The target is the transcription factor Pcc1 from Candidatus Woesearchaeota archaeon.

Target sequence: MDYTCELIINLDCKEVEHFYKSLLPELENGERDRCEFSVHKLKDKIKINIKAKDSVALRATLNNITKLFTVYEKIAQTRNSGF

Starting binder, a 72-residue minibinder: GIFMEITITHPKPKPGKPPKPRRAVAYIFYEDDRLYIFIARIDENGNARIVSQSSDEDEFLDPLIDALDEED

Co-folded model of the target and the binder:
Amino acid sequence: MDYTCELIINLDCKEVEHFYKSLLPELENGERDRCEFSVHKLKDKIKINIKAKDSVALRATLNNITKLFTVYEKIAQTRNSGF
Amino acid sequence: GIFMEITITHPKPKPGKPPKPRRAVAYIFYEDDRLYIFIARIDENGNARIVSQSSDEDEFLDPLIDALDEED
């Protein structure tokens, strides 16, 4: 039974490329027979479509992406605040 | 700003079942260096109900998946 998921990650235009390049290895690391991915890079966002065989596979994949997002957002806040 | 929206849809109904898939949505964003997570369930009629709030990235995935299976 397949779960479907859509992630929309909104970023500043100048930071989309950096996040995208970090994201690809994380998706490949989670690439097992349990998940399928499609990634669409846009000017100010990234859209990820996921099909997972079960909730365990979905949770593992989302955990990897969300952890990357929180790390990246922390770094981006530092740059934007002028720190 | 910078935010993430996650929409999870249950598998499509089996033959002979109502064709309305269940959906859950998480909105994840930072404001003032704090993480905000709101989890909403979308029922069969398209009505959204917030079922959970979190400030910890490690604690929202289970509630998000559980929200997908809630009865309404």
């Amino acid at each position: 039974m397949d779960y479907t998921c859509e992630l929309i990650i909104n970023l500043d235009c100048k930071e989309v490329e950096h996040f995208y390049k970090s994201l690809l290895p994380e998706l490949e690391n989670g690439e097992r027979d349990r998940c399928e991915f499609s990634v669409h890079k846009l000017k100010d966002k990234i859209k990820i479509n996921i099909k997972a065989k079960d909730s365990v596979a979905l949770r593992a994949t989302l955990n990897n992406i969300t952890k990357l997002f929180t790390v990246y957002e922390k770094i981006a806040q530092t740059r934007n605040s002028g720190f | 700003g910078i935010f993430m929206e996650i929409t999870i849809t249950h598998p499509k109904p089996k033959p002979g079942k109502p064709p309305k898939p269940r959906r859950a949505v998480a909105y994840i964003f930072y404001e003032d260096d704090r993480l905000y997570i709101f989890i909403a369930r979308i029922d069969e009629n398209g009505n959204a109900r917030i079922v959970s709030q979190s400030s910890d990235e490690d604690e929202f995935l289970d509630p998000l998946i559980d929200a997908l299976d809630e009865e309404d």

Every structure and every binding outcome described here is a computed prediction, not a laboratory measurement.

## Step 1: I8L/Y30L/E57D

Binder mutations I8L, Y30L and E57D together rank about the same as the starting design, so the start remains the incumbent. I8, on the binder's first strand, sits against the target's C5, L58 and L62; L8 keeps C5 and L58 and trades L62 for Y3. On strand 2, Y30 touches the target's T70 and E73, while L30 touches E73 and K74. In a loop, E57 gives up its contact with T70 when shortened to D57, and neighboring D58 loses its salt bridge with the target's K67. Leucine is as greasy as isoleucine, which probably helps position 8 tolerate the swap.

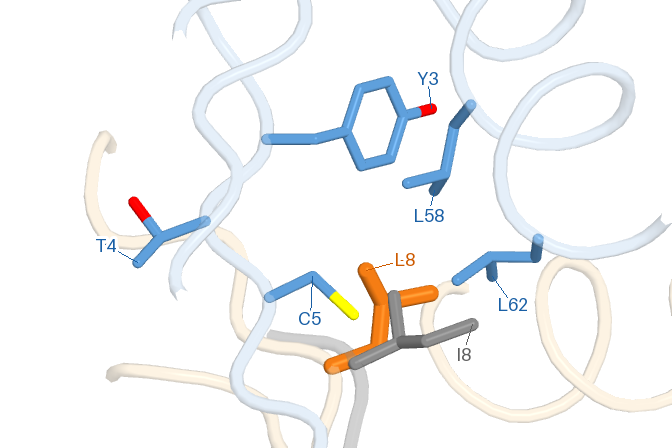
Close-up of I8L, with the old side chain in gray, the new one in orange and target residues Y3, T4, C5, L58 and L62 in blue. Each close-up shows one of several predicted models, with close polar atoms joined by dashes; a bond that most other predictions lack is treated as absent in the text.

## Step 2: Y30F/D33G/F60Y

Y30F, D33G and F60Y leave the predicted affinity essentially unchanged, and the incumbent stays. F30 keeps Y30's contacts with the target's T70 and E73 and adds K74 and Q77. D33, in a loop, only grazes the target, and so does G33. At the start of the binder's helix, Y60 rests on the target's T66 just as F60 did. Both aromatic swaps differ by a single hydroxyl, so a small effect is plausible.

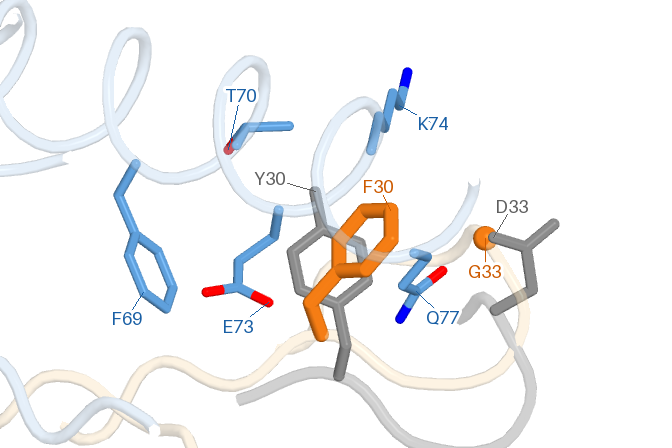
Close-up of Y30F and D33G, with target residues F69, T70, E73, K74 and Q77.

## Step 3: I6R/Y30K

With I6R and Y30K, the design ranks worse than the incumbent, which is kept. I6 lies on strand 1 against two greasy target residues, L7 and L62. R6 holds no steady contact there, and the whole binder is modelled in a different pose. K30 does gain a salt bridge with the target's E73, in place of Y30's packing on T70 and E73. A likely problem is the charge placed at position 6, where the surroundings are nonpolar, though the two mutations are not separated.

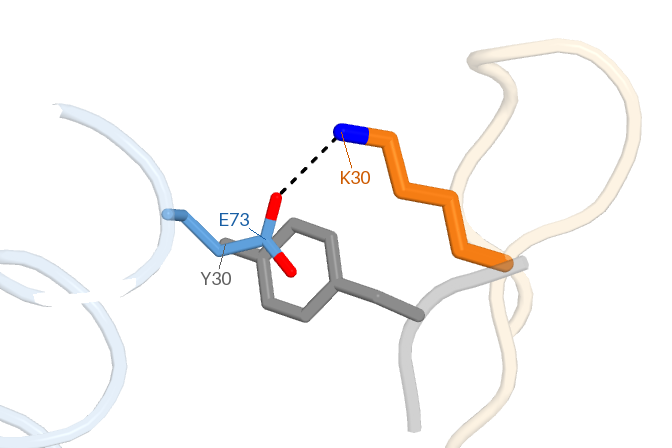
Close-up of Y30K, with the old binder laid onto the new pose and target residue E73 shown.

## Step 4: Y30F/I65F

Y30F returns, now with I65F, and the pair ranks better; this design becomes the incumbent. F30 touches the target's T70 and E73, as Y30 did. The larger change is on the binder's helix: I65 reached only the target's R59, whereas F65 also covers Y3, S55 and L58. The broader contact of a large aromatic ring may explain the gain, but the step does not isolate either mutation.

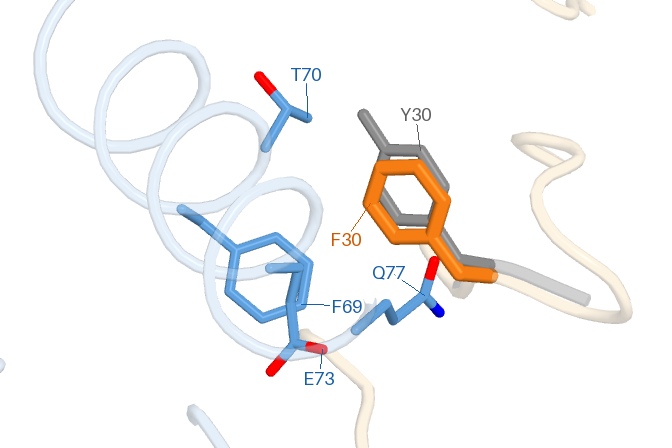
Close-up of Y30F, with target residues F69, T70, E73 and Q77.

## Step 5: H10K/V25A

H10K plus V25A makes no real difference to the ranking, and the incumbent is unchanged. Near the end of strand 1, H10 lies against the target's Y3, and K10 does the same. V25, on strand 2, has no steady contact with the target before or after it becomes alanine. With Y3 still covered, the flat result is unsurprising.

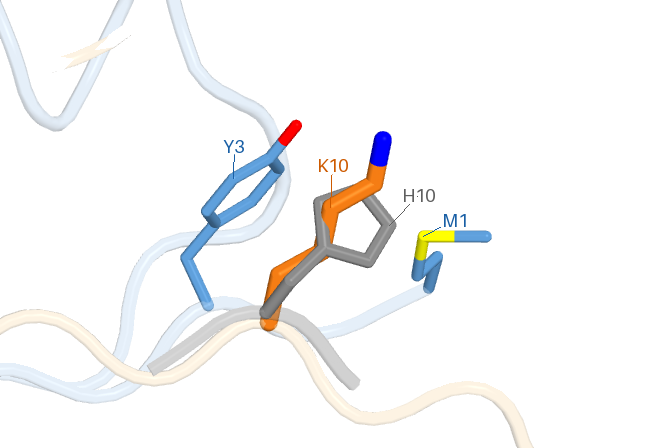
Close-up of H10K, with target residues M1 and Y3.

## Step 6: H10F/E57D

For H10F and E57D, the predicted affinity is lower, and the incumbent stands. F10 still sits on the target's Y3, so that contact alone does not explain the drop. D57 loses E57's contact with the target's T70, D58 loses its salt bridge with K67, and the binder's F65 no longer touches Y3 or S55. These losses may contribute, but the contacts do not say which mutation is responsible.

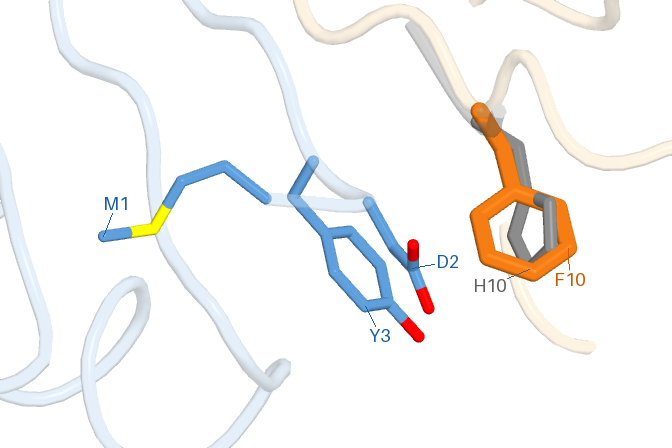
Close-up of H10F, with target residues M1, D2 and Y3.

## Step 7: I2K/I8W/F30N

I2K, I8W and F30N together rank worse, so none is carried forward. I2, in the loop before strand 1, packs against the target's L11, D12, F69 and E73. K2 keeps much of that contact and adds salt bridges with E15 and E73. Meanwhile W8 loses L58 and L62 and touches C5 instead, and N30 swaps F30's packing on T70 and E73 for a backbone hydrogen bond to E73 and contact with Q77. The binder also shifts, and its D62 loses a salt bridge with the target's R59. Loss of greasy contact at position 8 is one plausible cost; K2 cannot be judged on its own here.

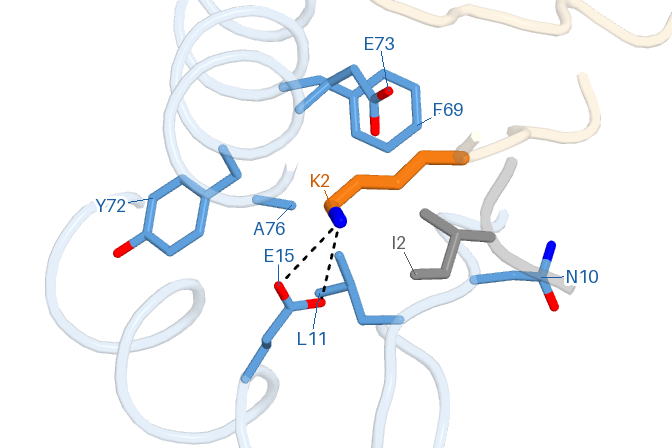
Close-up of I2K, with target residues N10, L11, E15, F69, Y72, E73 and A76.

## Step 8: I8L/F60L

The pair I8L and F60L ranks worse than the incumbent, which survives again. L8 keeps the target's L58 but loses L62. L60 gives up F60's contact with T66 and merely brushes N63. Nearby, the binder's E57 loses T70 and D58 loses its salt bridge with K67. Since I8L was tolerated in an earlier combination, losing the aromatic ring at 60 is a reasonable suspect, not a proven cause.

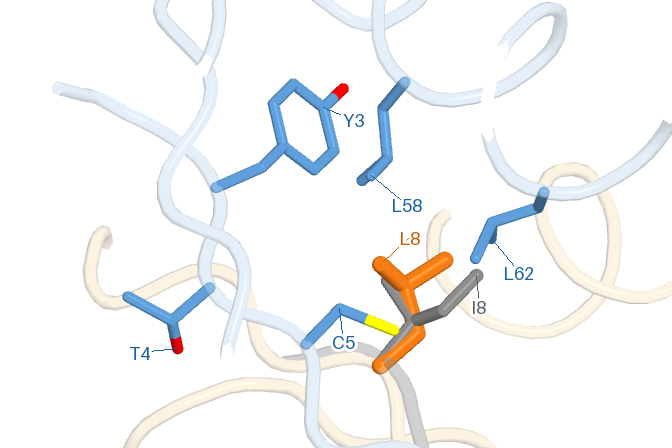
Close-up of I8L, with target residues Y3, T4, C5, L58 and L62.

## Step 9: I8V/L61K

I8V with L61K comes out level with the incumbent, and neither mutation is kept. V8 holds the target's L58 but not L62. On the helix, L61 touches the target's R59, L62 and N63; K61 retains R59 and N63. Valine is smaller than isoleucine but still nonpolar, which may be enough at position 8.

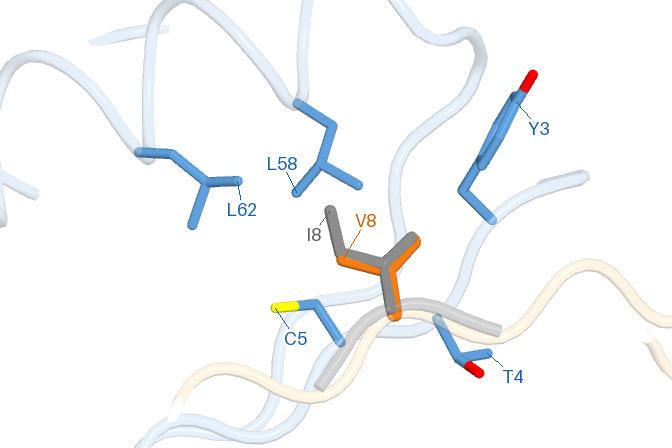
Close-up of I8V, with target residues Y3, T4, C5, L58 and L62.

## Step 10: I2R/P13K

I2R and P13K raise the predicted affinity, and the design carrying both is the new incumbent. I2 made greasy contact with the target's L11 and F69 and also touched D12 and E73. R2 instead forms salt bridges with three acidic target residues, D12, E15 and E73. P13, in a loop, has no steady target contact, and neither does K13. The positive charge at position 2 is a sensible explanation, although P13K's share remains unknown.

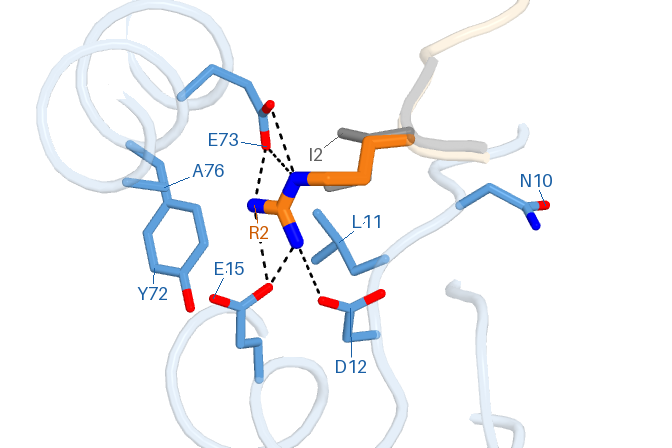
Close-up of I2R, with target residues N10, L11, D12, E15, Y72, E73 and A76.

## Step 11: F60W/D62P/F65R

F60W, D62P and F65R together rank far worse, leaving the incumbent in place. W60 still touches the target's T66. P62, however, cannot make the salt bridge that D62 formed with R59, and R65 keeps only R59 from F65's wider set of Y3, S55, L58 and R59. Losing a favorable charge pair while placing arginine near arginine probably hurts, but the three effects cannot be divided.

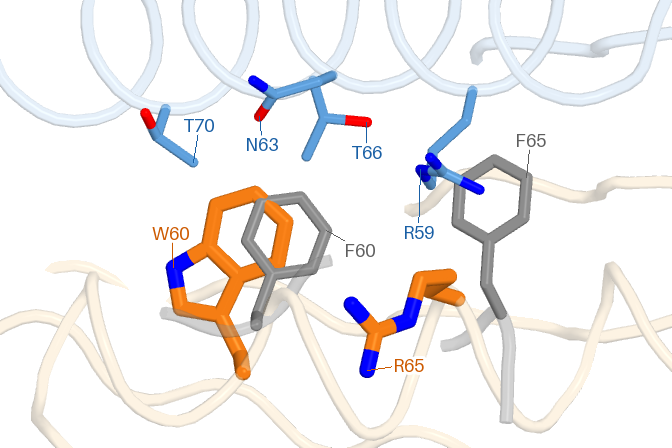
Close-up of F65R and F60W, with the old binder laid onto the new pose and target residues R59, N63, T66 and T70.

## Step 12: I6R/D33E

I6R is tried again, now with D33E, and the result ranks far worse; the incumbent holds. I6 packs against the target's L7 and L62, while D33 only skims Q77. For the variant, the model settles on no trustworthy placement, so its new contacts cannot be read. A charged side chain facing L7 and L62 is the likelier difficulty, consistent with the earlier I6R combination.

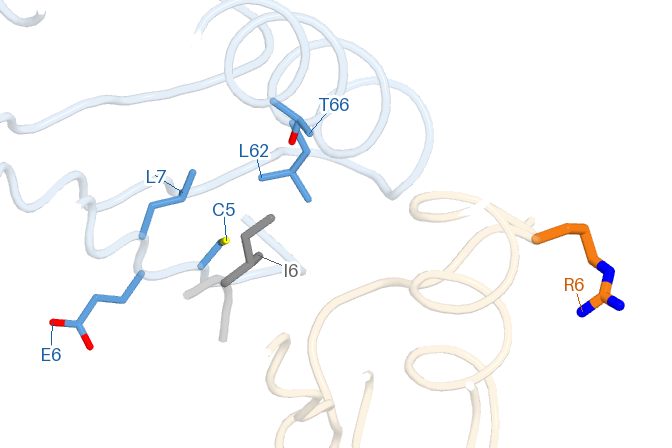
Close-up of I6R, with the variant laid onto the earlier design's pose and target residues C5, E6, L7, L62 and T66.

## Step 13: I8T/F65M

Predicted affinity is far lower with I8T and F65M, and both are dropped. I8 packs on the target's L58; T8 makes only faint contact with T4, C5 and L58. M65 keeps Y3, L58 and R59 but loses S55. Threonine's polar hydroxyl is a poorer match for this greasy spot, which may account for part of the fall.

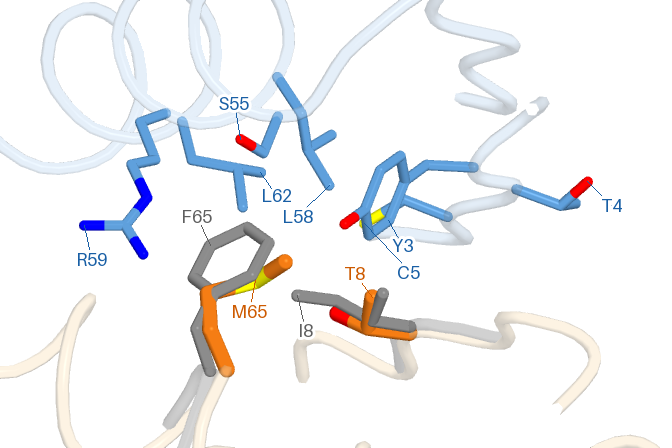
Close-up of F65M and I8T, with target residues Y3, T4, C5, S55, L58, R59 and L62.

## Step 14: I28F/F30D

I28F and F30D, neighbors on strand 2, rank far worse together, and the incumbent is retained. F28 extends I28's contact with the target's F69 to T66 and T70. D30, by contrast, loses F30's packing on T70, E73, K74 and Q77 and places a negative charge close to the negative E73. That repulsion probably outweighs the added contact at 28.

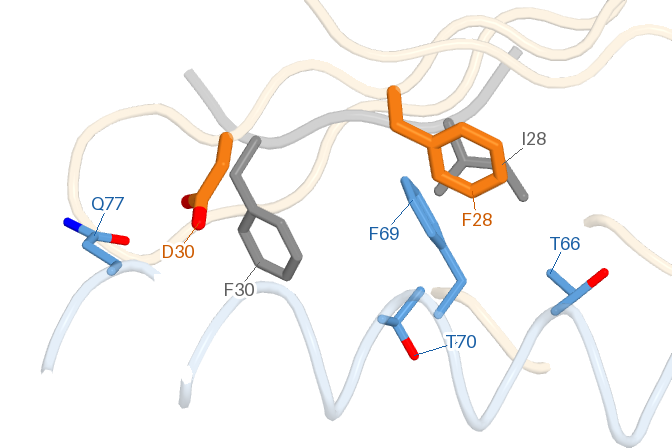
Close-up of F30D and I28F, with the old binder laid onto the new pose and target residues T66, F69, T70 and Q77.

## Step 15: F3Y/T7I/D33G

F3Y, T7I and D33G produce a near tie, so the incumbent stays. On strand 1, F3 pairs backbone to backbone with the target's N10 and packs on it; Y3 preserves both and adds another hydrogen bond to N10. I7 keeps T7's backbone pairing with the target's E6. G33 loses D33's slight touch on Q77. The main strand contacts survive, in keeping with the small effect.

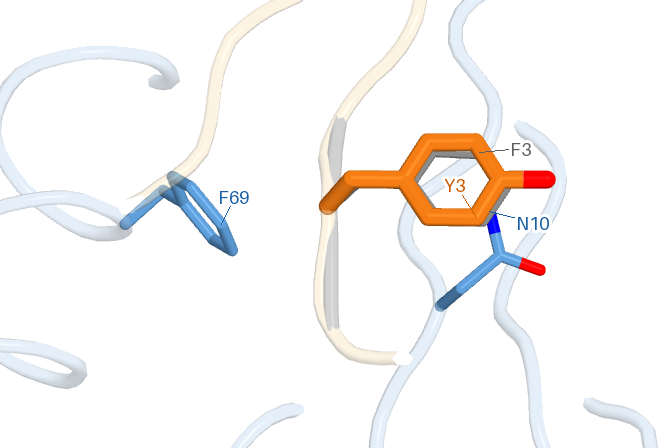
Close-up of F3Y, with target residues N10 and F69.

## Step 16: R2K/E31Q/F65R

R2K, E31Q and F65R together rank far worse than the incumbent, which remains. K2 keeps salt bridges with the target's E15 and E73 but loses the one with D12. E31, on strand 2, has no steady target contact, and Q31 has none either. R65 gives up F65's broad packing and sits near the target's R59, where like charges should repel. That is a likely contributor, though R2K may matter too.

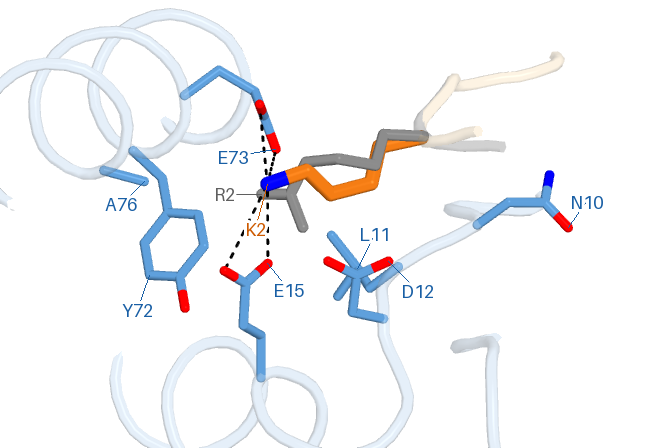
Close-up of R2K, with target residues N10, L11, D12, E15, Y72, E73 and A76.

## Step 17: G1S/D33G/I50F

G1S, D33G and I50F rank better as a set, and all three enter the new incumbent. S1 grazes the target's N10 and L11 as G1 did, and G33 grazes Q77 as D33 did. I50, on strand 4, is away from the target, and so is F50. The direct contacts therefore do not explain the improvement, and no single mutation can claim it.

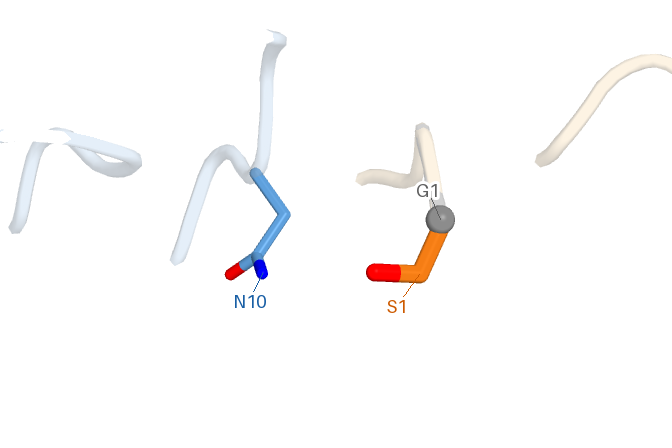
Close-up of G1S, with target residue N10.

## The final design

The last incumbent is the best design overall and ranks far better than the start. It carries G1S, I2R, P13K, Y30F, D33G, I50F and I65F.

Final binder: SRFMEITITHPKKKPGKPPKPRRAVAYIFFEDGRLYIFIARIDENGNARFVSQSSDEDEFLDPLFDALDEED

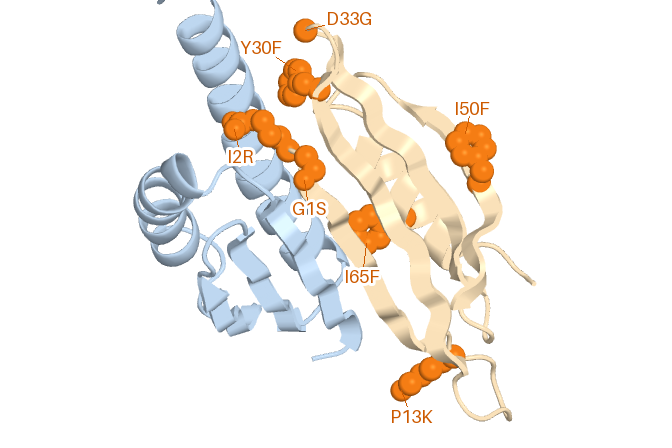
The whole final complex, with the target in pale blue, the binder in pale orange and the side chains that differ from the start as orange spheres.

## What this target wants from a binder

The predictions favor a first strand that pairs with the target's edge through backbone hydrogen bonds, from binder position 3 to position 9, while its side chains at 6 and 8 stay nonpolar. Position 6 faces the target's L7 and L62, and both combinations containing arginine there fare badly. Position 8 faces L58 and L62: leucine and valine each appear in a neutral combination, though leucine also appears in a worse one. Tryptophan and threonine appear only in losing sets.

At position 2, arginine suits the acidic cluster of D12, E15 and E73. Lysine can also reach acidic residues, but both of its trials included other disruptive changes, so its rank against arginine is unsettled. At position 30, phenylalanine beside T70 and E73 is a sound choice; aspartate, close to E73, is one to avoid.

On the helix, phenylalanine at 65 covers Y3, S55, L58 and R59, and both sets that put arginine there rank far worse. An aromatic residue at 60 keeps contact with T66, although tryptophan has been seen only in a failing combination. Keeping D62 preserves a salt bridge with R59, and keeping E57 and D58 preserves links to T70, K74 and K67. Away from the interface, substitutions may still matter, but these contacts offer no rule for choosing them.